Designing a minibinder against a RovC-like DNA-binding domain

The binder covered a largely helical surface of the target, where leucines, a methionine and a tyrosine formed an oily patch with charged residues along its edges. The target was a T6SS transcription factor RovC-like DNA binding domain-containing protein from Sphingomonadaceae, possibly just one domain of it.

Target sequence: MMSGKHFEDRAPDPPQLTVYDEEHLADYLRLLDADDDGTDWRDIAVRIFGIDPAAEPERAQEMHASHLARARWMTEVGYAWLLGPLATKQR

Starting binder, 87 residues: SDDELREILEKLIEEIEERIRKVLKELEELEKKDGDDEEVKREKRRLKRQLLRYFAMLLEVEALMEALETEDDDDEDRKKKKFKKKQ

Predicted structure:
Amino acid sequence: MMSGKHFEDRAPDPPQLTVYDEEHLADYLRLLDADDDGTDWRDIAVRIFGIDPAAEPERAQEMHASHLARARWMTEVGYAWLLGPLATKQR
Amino acid sequence: SDDELREILEKLIEEIEERIRKVLKELEELEKKDGDDEEVKREKRRLKRQLLRYFAMLLEVEALMEALETEDDDDEDRKKKKFKKKQ
């Protein structure tokens, strides 16, 4: 997929992998790396989500928190959903 | 050519899949240890993140392969800029 993908205000939260997750897997990894580095969530909102946290602080906070939570879920649980398609390579 | 590019991407997919299998093997070995050990938990988390990195790469390469397949008969515009690995 090309860069510049659209972000929802809240990341999905179902118990299974979604197409949105597949399209944003690299973004989740950037979020995890930034969180590991201690990067300010305001800088993350600008750099990753392209949203002005001064103009829309509640939206930016929700966008960052929900996507970071989803990224963590991907490392703990969500990755397992990717294992199945690897073997069959369904189109 | 598109055929050569397709072949390169297919080899990349195979290499990424092999790396995924190696990480899964390491996880399997780690599962034999005490799951409550904090170092074991931390290493499992590290390996699972590495799996996600490989899956992100795999999904990107598969998307490029799919884009090539939809353009095979048209051969209109070149998508070679999308295939640079430095991005």
């Amino acid at each position: 997929m090309m860069s510049g993908k659209h972000f929802e205000d809240r990341a999905p939260d179902p118990p299974q992998l979604t197409v949105y997750d597949e399209e944003h897997l690299a973004d989740y990894l950037r979020l995890l790396d930034a969180d590991d580095d201690g990067t300010d969530w305001r800088d993350i909102a600008v750099r990753i989500f392209g949203i002005d946290p001064a103009a829309e602080p509640e939206r930016a906070q929700e966008m960052h928190a929900s996507h970071l939570a989803r990224a963590r879920w991907m490392t703990e649980v969500g990755y397992a959903w990717l294992l199945g398609p690897l073997a069959t390579k369904q189109r | 050519s598109d055929d050569e590019l397709r072949e390169i991407l297919e080899k990349l997919i195979e290499e990424i899949e092999e790396r995924i299998r190696k990480v899964l093997k390491e996880l399997e070995e780690l599962e034999k240890k005490d799951g409550d050990d904090e170092e074991v938990k931390r290493e499992k988390r590290r390996l699972k993140r590495q799996l996600l990195r490989y899956f992100a790469m795999l999904l990107e390469v598969e998307a490029l392969m799919e884009a090539l397949e939809t353009e095979d008969d048209d051969d209109e515009d070149r998508k070679k800029k999308k295939f640079k690995k430095k991005q």

Every structure and binding outcome described here was computed, and none was measured. Each candidate was made from the best design so far, called the parent, and compared with it. The starting binder faced the target mainly with its second helix, assisted by its first.

Candidate 1 changed binder glutamate 60 to serine, at a second-helix position with no steady target contact. Predicted affinity decreased, and the parent was kept. Serine made no contact either. Binder Leu52 gained packing against target Leu29, while binder Glu17 and Phe55 lost theirs against target Leu86. Serine favors helices less than glutamate does, which may have mattered, but the contacts gave no direct explanation.

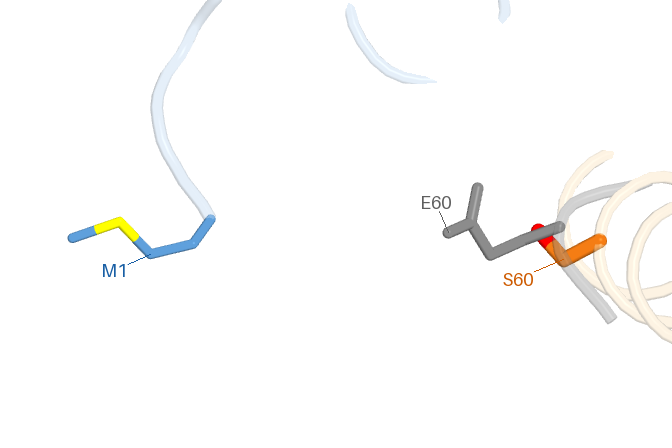
Glutamate 60 to serine near target Met1, with the old side chain gray, the new one orange and target residues blue, as in all the close-ups. In every panel, a dashed line is a polar contact in that particular model; the description keeps to bonds found in a majority of the models.

Candidate 2 mutated glutamine 87 to valine at the binder's tail, which had no lasting contact with the target. The prediction was essentially unchanged, so the parent stayed. Valine likewise found nothing to touch.

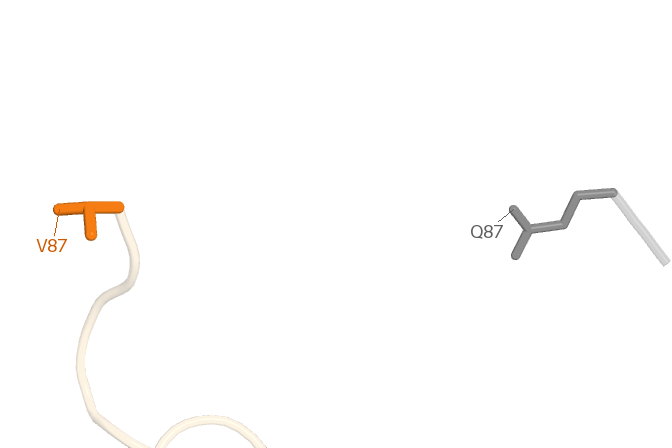
Glutamine 87 to valine, with the old binder laid onto the new pose and no target residue near enough to draw.

In candidate 3, glutamate 62 to glutamine altered a second-helix residue that formed a salt bridge with target Lys89. Predicted affinity held level, and the mutation was not retained. Glutamine made no steady contact, suggesting that the bridge had contributed little. Exposed charge pairs often do, because water already solvates both partners well.

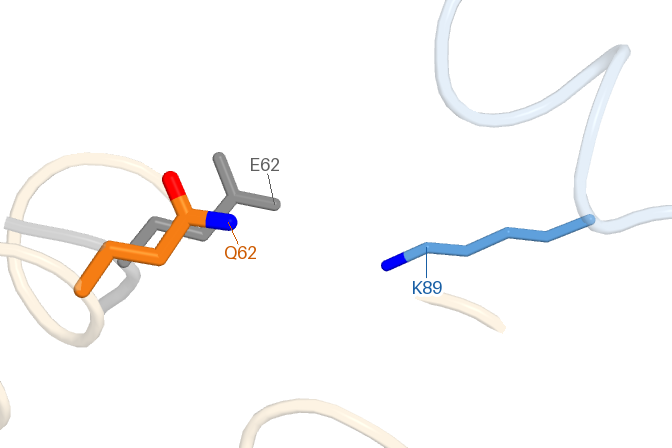
Glutamate 62 to glutamine beside target Lys89.

Candidate 4 changed arginine 49 to histidine on the second helix. The arginine packed against target Leu32 and formed salt bridges with target Asp33 and Asp36. This candidate came out behind in the prediction and was dropped. Histidine touched Leu32 and hydrogen-bonded to Asp33, and binder Lys48 gained a salt bridge with target Glu76. A shorter, mostly neutral side chain probably could not replace arginine's charge pairing in this parent.

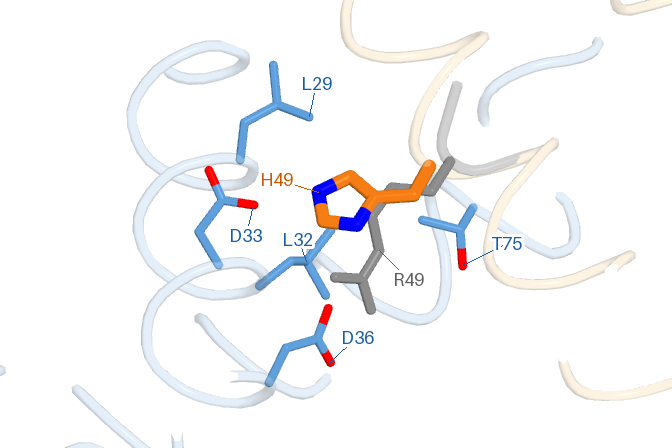
Arginine 49 to histidine among target Leu29, Leu32, Asp33 and Asp36.

Candidate 5 moved one helical turn along, changing arginine 53 to alanine. This arginine lay against target Leu29 and paired with target Asp33. The mutation was expected to hurt binding, and the parent remained. Alanine only grazed Leu29 and made no salt bridge. Arginine had likely done two jobs, packing with its hydrocarbon stem and pairing with its charged tip.

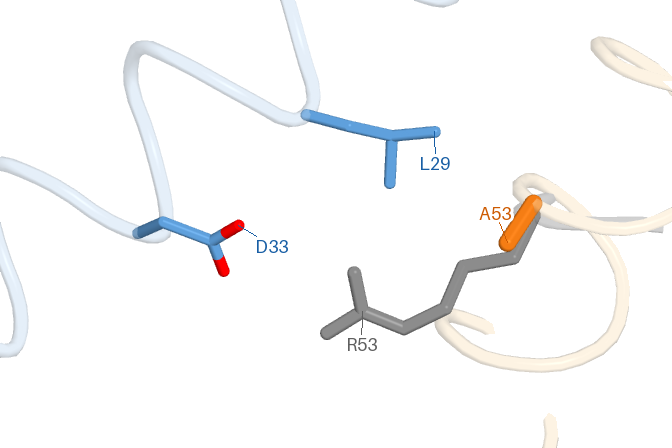
Arginine 53 to alanine next to target Leu29 and Asp33.

Candidate 6 combined arginine 49 to methionine, arginine 53 to tyrosine, phenylalanine 55 to valine and lysine 82 to isoleucine. The arginines engaged the target's aspartates, Phe55 rested on target Leu82, Leu83 and Leu86, and binder Lys82, in the third helix, had no steady contact. Predicted affinity fell sharply, and the set was discarded. Methionine and tyrosine still packed but formed no salt bridges, valine did not reach Leu86, and isoleucine stayed out of contact. Binder Lys48 and Leu52 also lost target Tyr79. Losses of charge pairing and packing may have compounded, though no single mutation could be blamed.

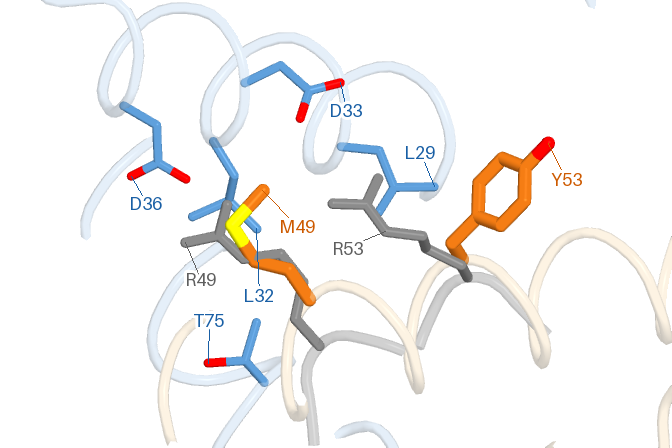
Arginine 49 to methionine and arginine 53 to tyrosine, with target Leu29, Leu32, Asp33 and Asp36.

Candidate 7 carried lysine 48 to serine, glutamate 60 to asparagine, glutamate 62 to arginine and glutamate 69 to leucine, all on the second helix. Lys48 packed against target Thr75 and Tyr79, Glu62 paired with target Lys89, and the others had no steady contact. The combination was predicted to diminish binding greatly and was not kept. Serine touched Thr75 and hydrogen-bonded to its backbone but lost Tyr79. Arg62 put a positive charge near Lys89, while positions 60 and 69 remained out of contact. Lost packing and charge repulsion were both plausible causes.

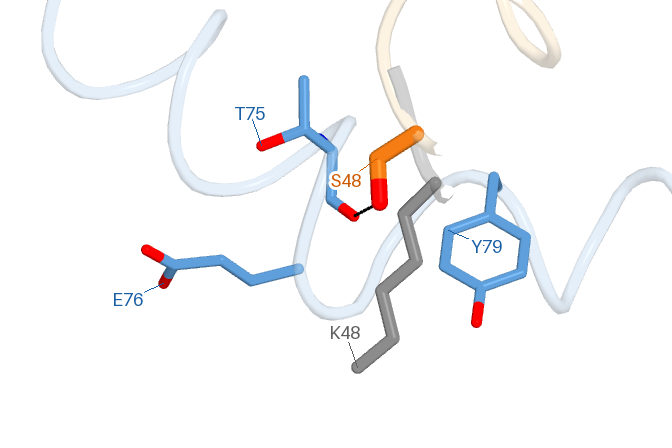
Lysine 48 to serine near target Thr75, Glu76 and Tyr79.

Candidate 8 changed only glutamate 69 to methionine, at that same noncontacting position. It came out about even in the prediction, leaving the parent in place. Methionine made no steady contact either, so its hydrophobic side chain apparently had nothing to contribute.

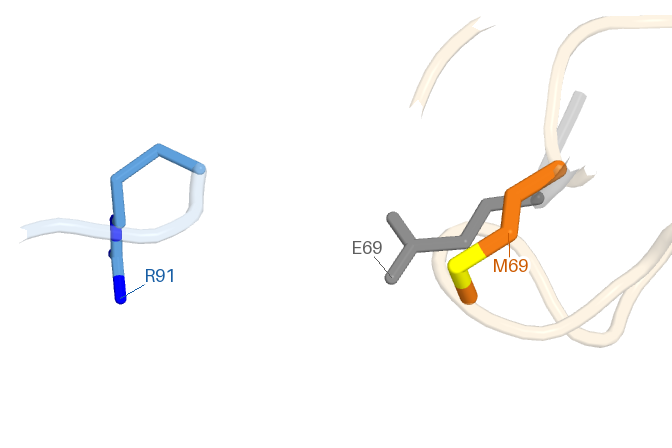
Glutamate 69 to methionine, with target Arg91.

Candidate 9 brought together isoleucine 13 to lysine, leucine 52 to tyrosine, glutamate 62 to arginine and glutamate 69 to proline. Leu52 sat centrally against target Leu25, Met74, Thr75 and Tyr79, and Glu62 paired with target Lys89. Glu69 and first-helix Ile13 had no steady target contact. Predicted affinity was far lower, and the parent stood.

The binder shifted on the target. Tyrosine additionally reached target Tyr28, Leu29 and Leu82 and hydrogen-bonded to the backbone of Leu25, while Arg62 bonded to the backbone of target Pro85 and Leu86. Meanwhile binder Glu17, Leu24 and Lys48 lost contacts. The bulky ring may have displaced the helix, or Lys13 and the helix-breaking Pro69, neither touching the target, may have disturbed the fold. New contacts were no guarantee of a better prediction.

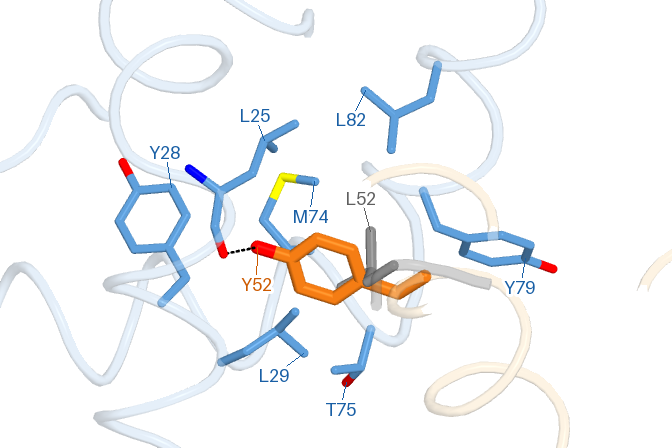
Leucine 52 to tyrosine among target Leu25, Tyr28, Leu29, Met74, Thr75, Tyr79 and Leu82.

Candidate 10 made the second-helix mutations arginine 45 to glutamate, arginine 49 to leucine, leucine 52 to phenylalanine and alanine 63 to leucine. Arg45 brushed target Glu76, Arg49 paired with the aspartates, Leu52 held its central site, and Ala63 had no steady contact. The candidate came out far behind in the prediction and was set aside. No reliable pose emerged, so its contacts could not be read. Crowding at position 52 and loss of positive charge near acidic target residues were possible contributors.

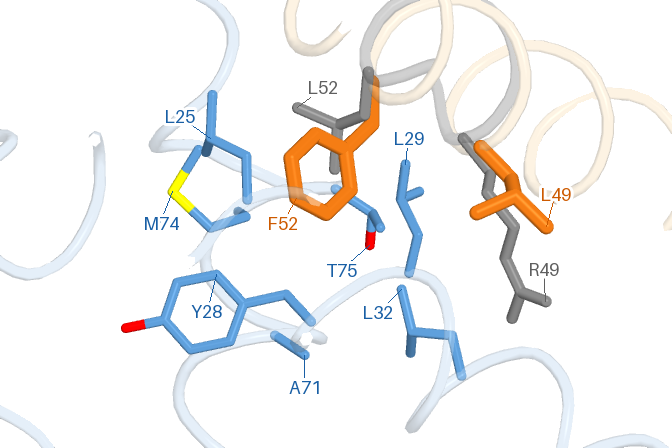
Leucine 52 to phenylalanine and arginine 49 to leucine, with target Leu25, Leu29, Leu32, Met74 and Thr75.

Candidate 11 changed binder leucine 59 to phenylalanine, glutamate 76 to histidine, phenylalanine 83 to valine and glutamine 87 to valine. Leu59, on the second helix, packed against target Glu22, while the others, in the third helix and tail, had no steady contact. Predicted affinity increased, and this became the parent with all four mutations. Phe59 kept Glu22 and extended to target Leu25 and Leu82, whereas the other new residues stayed off the target. The larger ring covering more hydrophobic surface was the likeliest explanation, although it was never tested alone.

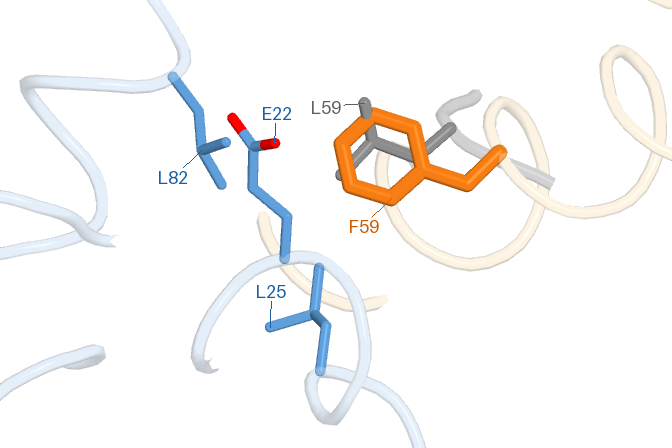
Leucine 59 to phenylalanine beside target Glu22, Leu25 and Leu82.

Candidate 12 introduced leucine 51 to methionine, leucine 52 to arginine, phenylalanine 55 to histidine and phenylalanine 59 to tryptophan. The old residues formed a hydrophobic strip, with Leu51 on target Tyr79, Leu52 at the center, Phe55 on the target's leucines and Phe59 on Glu22, Leu25 and Leu82. The set was expected to hurt binding severely and was rejected. The model could not place the binder with confidence. Burying a charge at position 52 was a plausible cause, but the other mutations could have shared the cost.

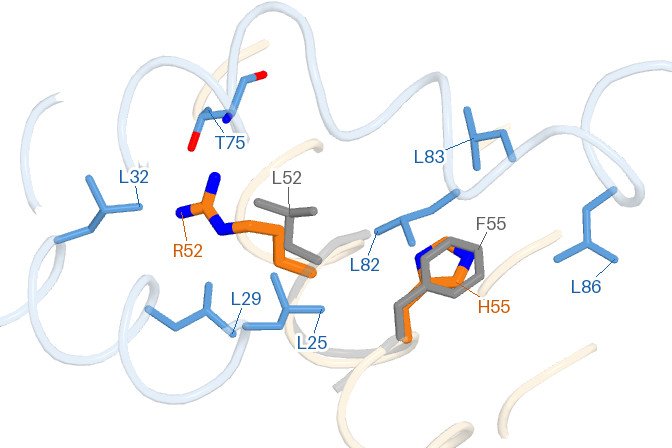
Leucine 52 to arginine and phenylalanine 55 to histidine, laid onto the parent's pose, with target Leu25, Leu29, Thr75, Leu82, Leu83 and Leu86.

Candidate 13 combined binder lysine 25 to phenylalanine, leucine 27 to methionine, arginine 45 to lysine and arginine 49 to isoleucine. On the first helix, Lys25 had no steady contact and Leu27 grazed target Tyr79. Arg45 lightly touched target Thr75 and Glu76, and Arg49 still packed on Leu32 and bridged the aspartates. Predicted affinity was about the same, so the parent was retained. Ile49 lost the bridges and only skimmed target Leu29 and Thr75, and Phe25 and Lys45 made no steady contact. However, Met27 packed against Tyr79 and binder Ala56 reached target Ala26. These gains may have offset the loss, and Arg49 was evidently replaceable in this setting.

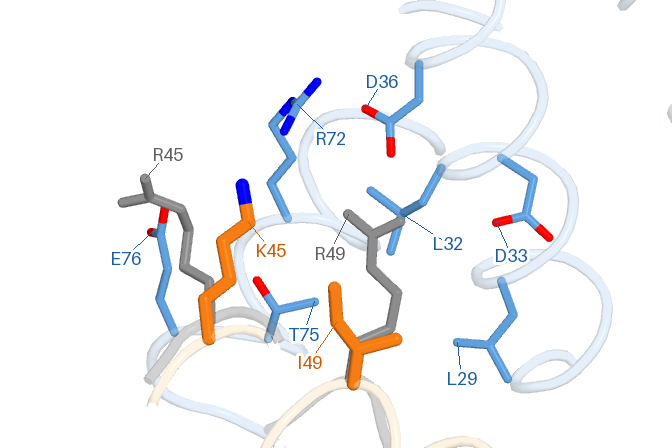
Arginine 49 to isoleucine and arginine 45 to lysine, with target Leu29, Leu32, Asp33, Asp36, Thr75 and Glu76.

Candidate 14 changed lysine 48 to isoleucine, where the lysine lay against target Thr75 and Tyr79. The mutation was predicted to boost binding, and this candidate became the parent. Isoleucine kept both contacts. Binder Arg49 gained target Leu29 and binder Ala56 gained target Ala26, though binder Leu51 loosened from Tyr79. The site probably rewarded hydrophobic packing more than charge, consistent with the earlier serine's failure to reach Tyr79.

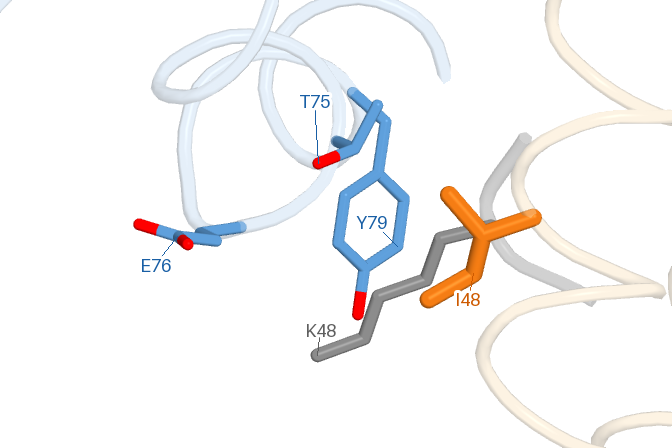
Lysine 48 to isoleucine near target Thr75, Glu76 and Tyr79.

Candidate 15 changed alanine 56 to tryptophan, at a second-helix position touching target Leu25 and Ala26. Predicted affinity was lower, and alanine was kept. Tryptophan touched the same residues, while binder Arg49 lost target Leu29. The large ring gained no new partner and may have held the helices slightly apart.

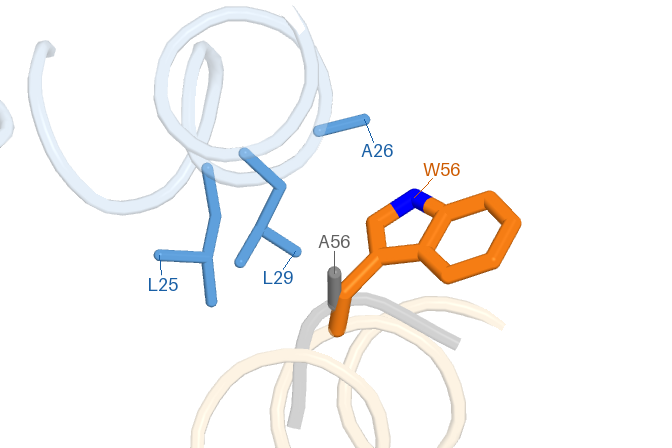
Alanine 56 to tryptophan beside target Leu25, Ala26 and Leu29.

Candidate 16 carried arginine 21 to glutamate, arginine 49 to serine, leucine 51 to arginine and leucine 52 to valine. First-helix Arg21 just reached target Gln90, and Leu51 brushed target Tyr79 and Leu83. Arg49 engaged Leu29, Leu32 and the aspartates, while Leu52 occupied the central site, now including Leu29. Predicted affinity dropped steeply, and the parent was unchanged. With no dependable pose, explanations remained tentative. Shortening two well-connected side chains and adding a charge beside the oily patch could each have contributed.

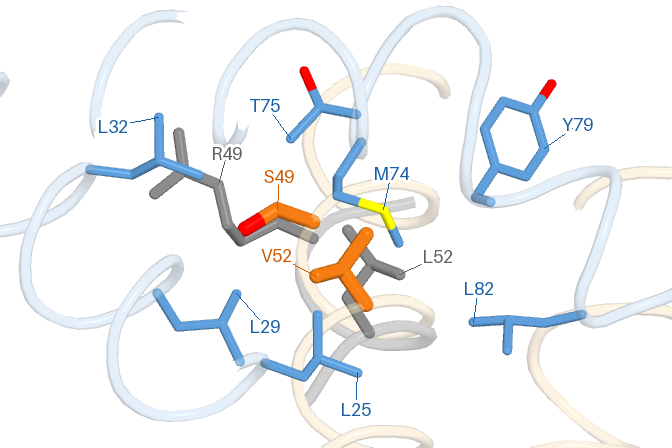
Leucine 52 to valine and arginine 49 to serine, laid onto the parent's pose, with target Leu25, Leu29, Leu32, Met74, Thr75 and Tyr79.

Candidate 17 changed binder aspartate 75 to proline, at a third-helix position without steady target contact. It made no appreciable difference to the prediction and was not adopted. Proline also stayed off the target, which probably explained the indifference.

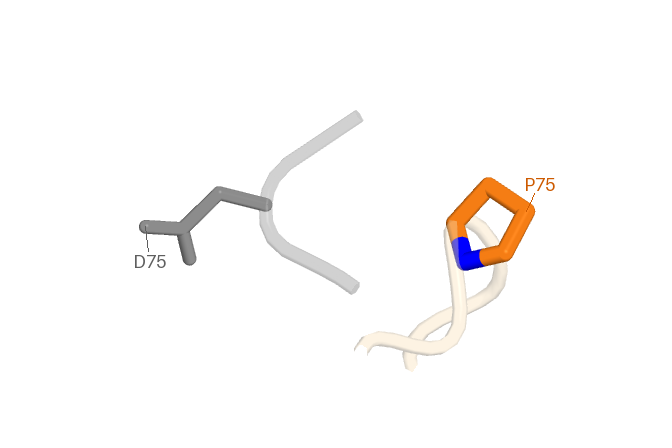
Aspartate 75 to proline, with the old binder laid onto the new pose and no target residue within drawing range.

The best design was candidate 14, which had a confidently modelled interface and higher predicted affinity than the start. It carried lysine 48 to isoleucine, leucine 59 to phenylalanine, glutamate 76 to histidine, phenylalanine 83 to valine and glutamine 87 to valine.

Final sequence: SDDELREILEKLIEEIEERIRKVLKELEELEKKDGDDEEVKREKRRLIRQLLRYFAMLFEVEALMEALETEDDDDHDRKKKKVKKKV

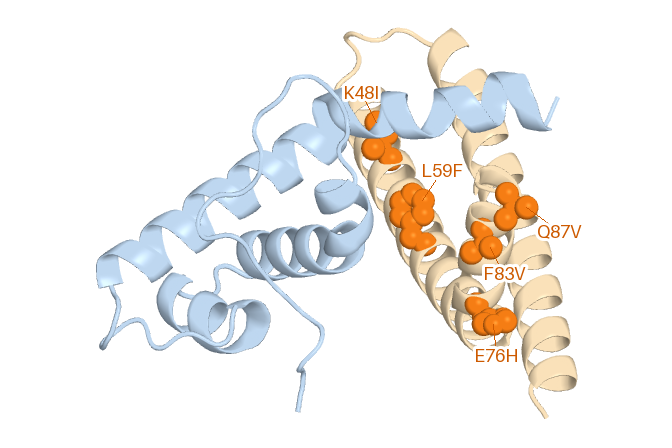
The final complex, with the target pale blue, the binder pale orange and side chains that differ from the start as orange spheres.

The predictions favored a hydrophobic strip along the binder's second helix: isoleucine at 48 against target Thr75 and Tyr79, leucine at 52 among target Leu25, Leu29, Met74, Thr75 and Tyr79, and phenylalanines at 55 and 59 against target Leu82, with the latter also reaching Glu22 and Leu25. A small alanine suited position 56, opposite target Leu25 and Ala26. From the first helix, Ile20 and Leu24 covered target Leu86 and Leu83. At the acidic edge, the predictions favored arginine at 53 for target Asp33 and at 49 for Asp33 and Asp36, although one combination tolerated the loss of Arg49.

They argued against tryptophan at 56, serine at 60 and removing either arginine on its own. Every replacement of Leu52 or Phe55 belonged to a candidate with much lower predicted affinity, always alongside other mutations, so both residues seemed safest left alone. The salt bridge to target Lys89 appeared dispensable, and single mutations at binder positions 69, 75 and 87 offered no predicted gain.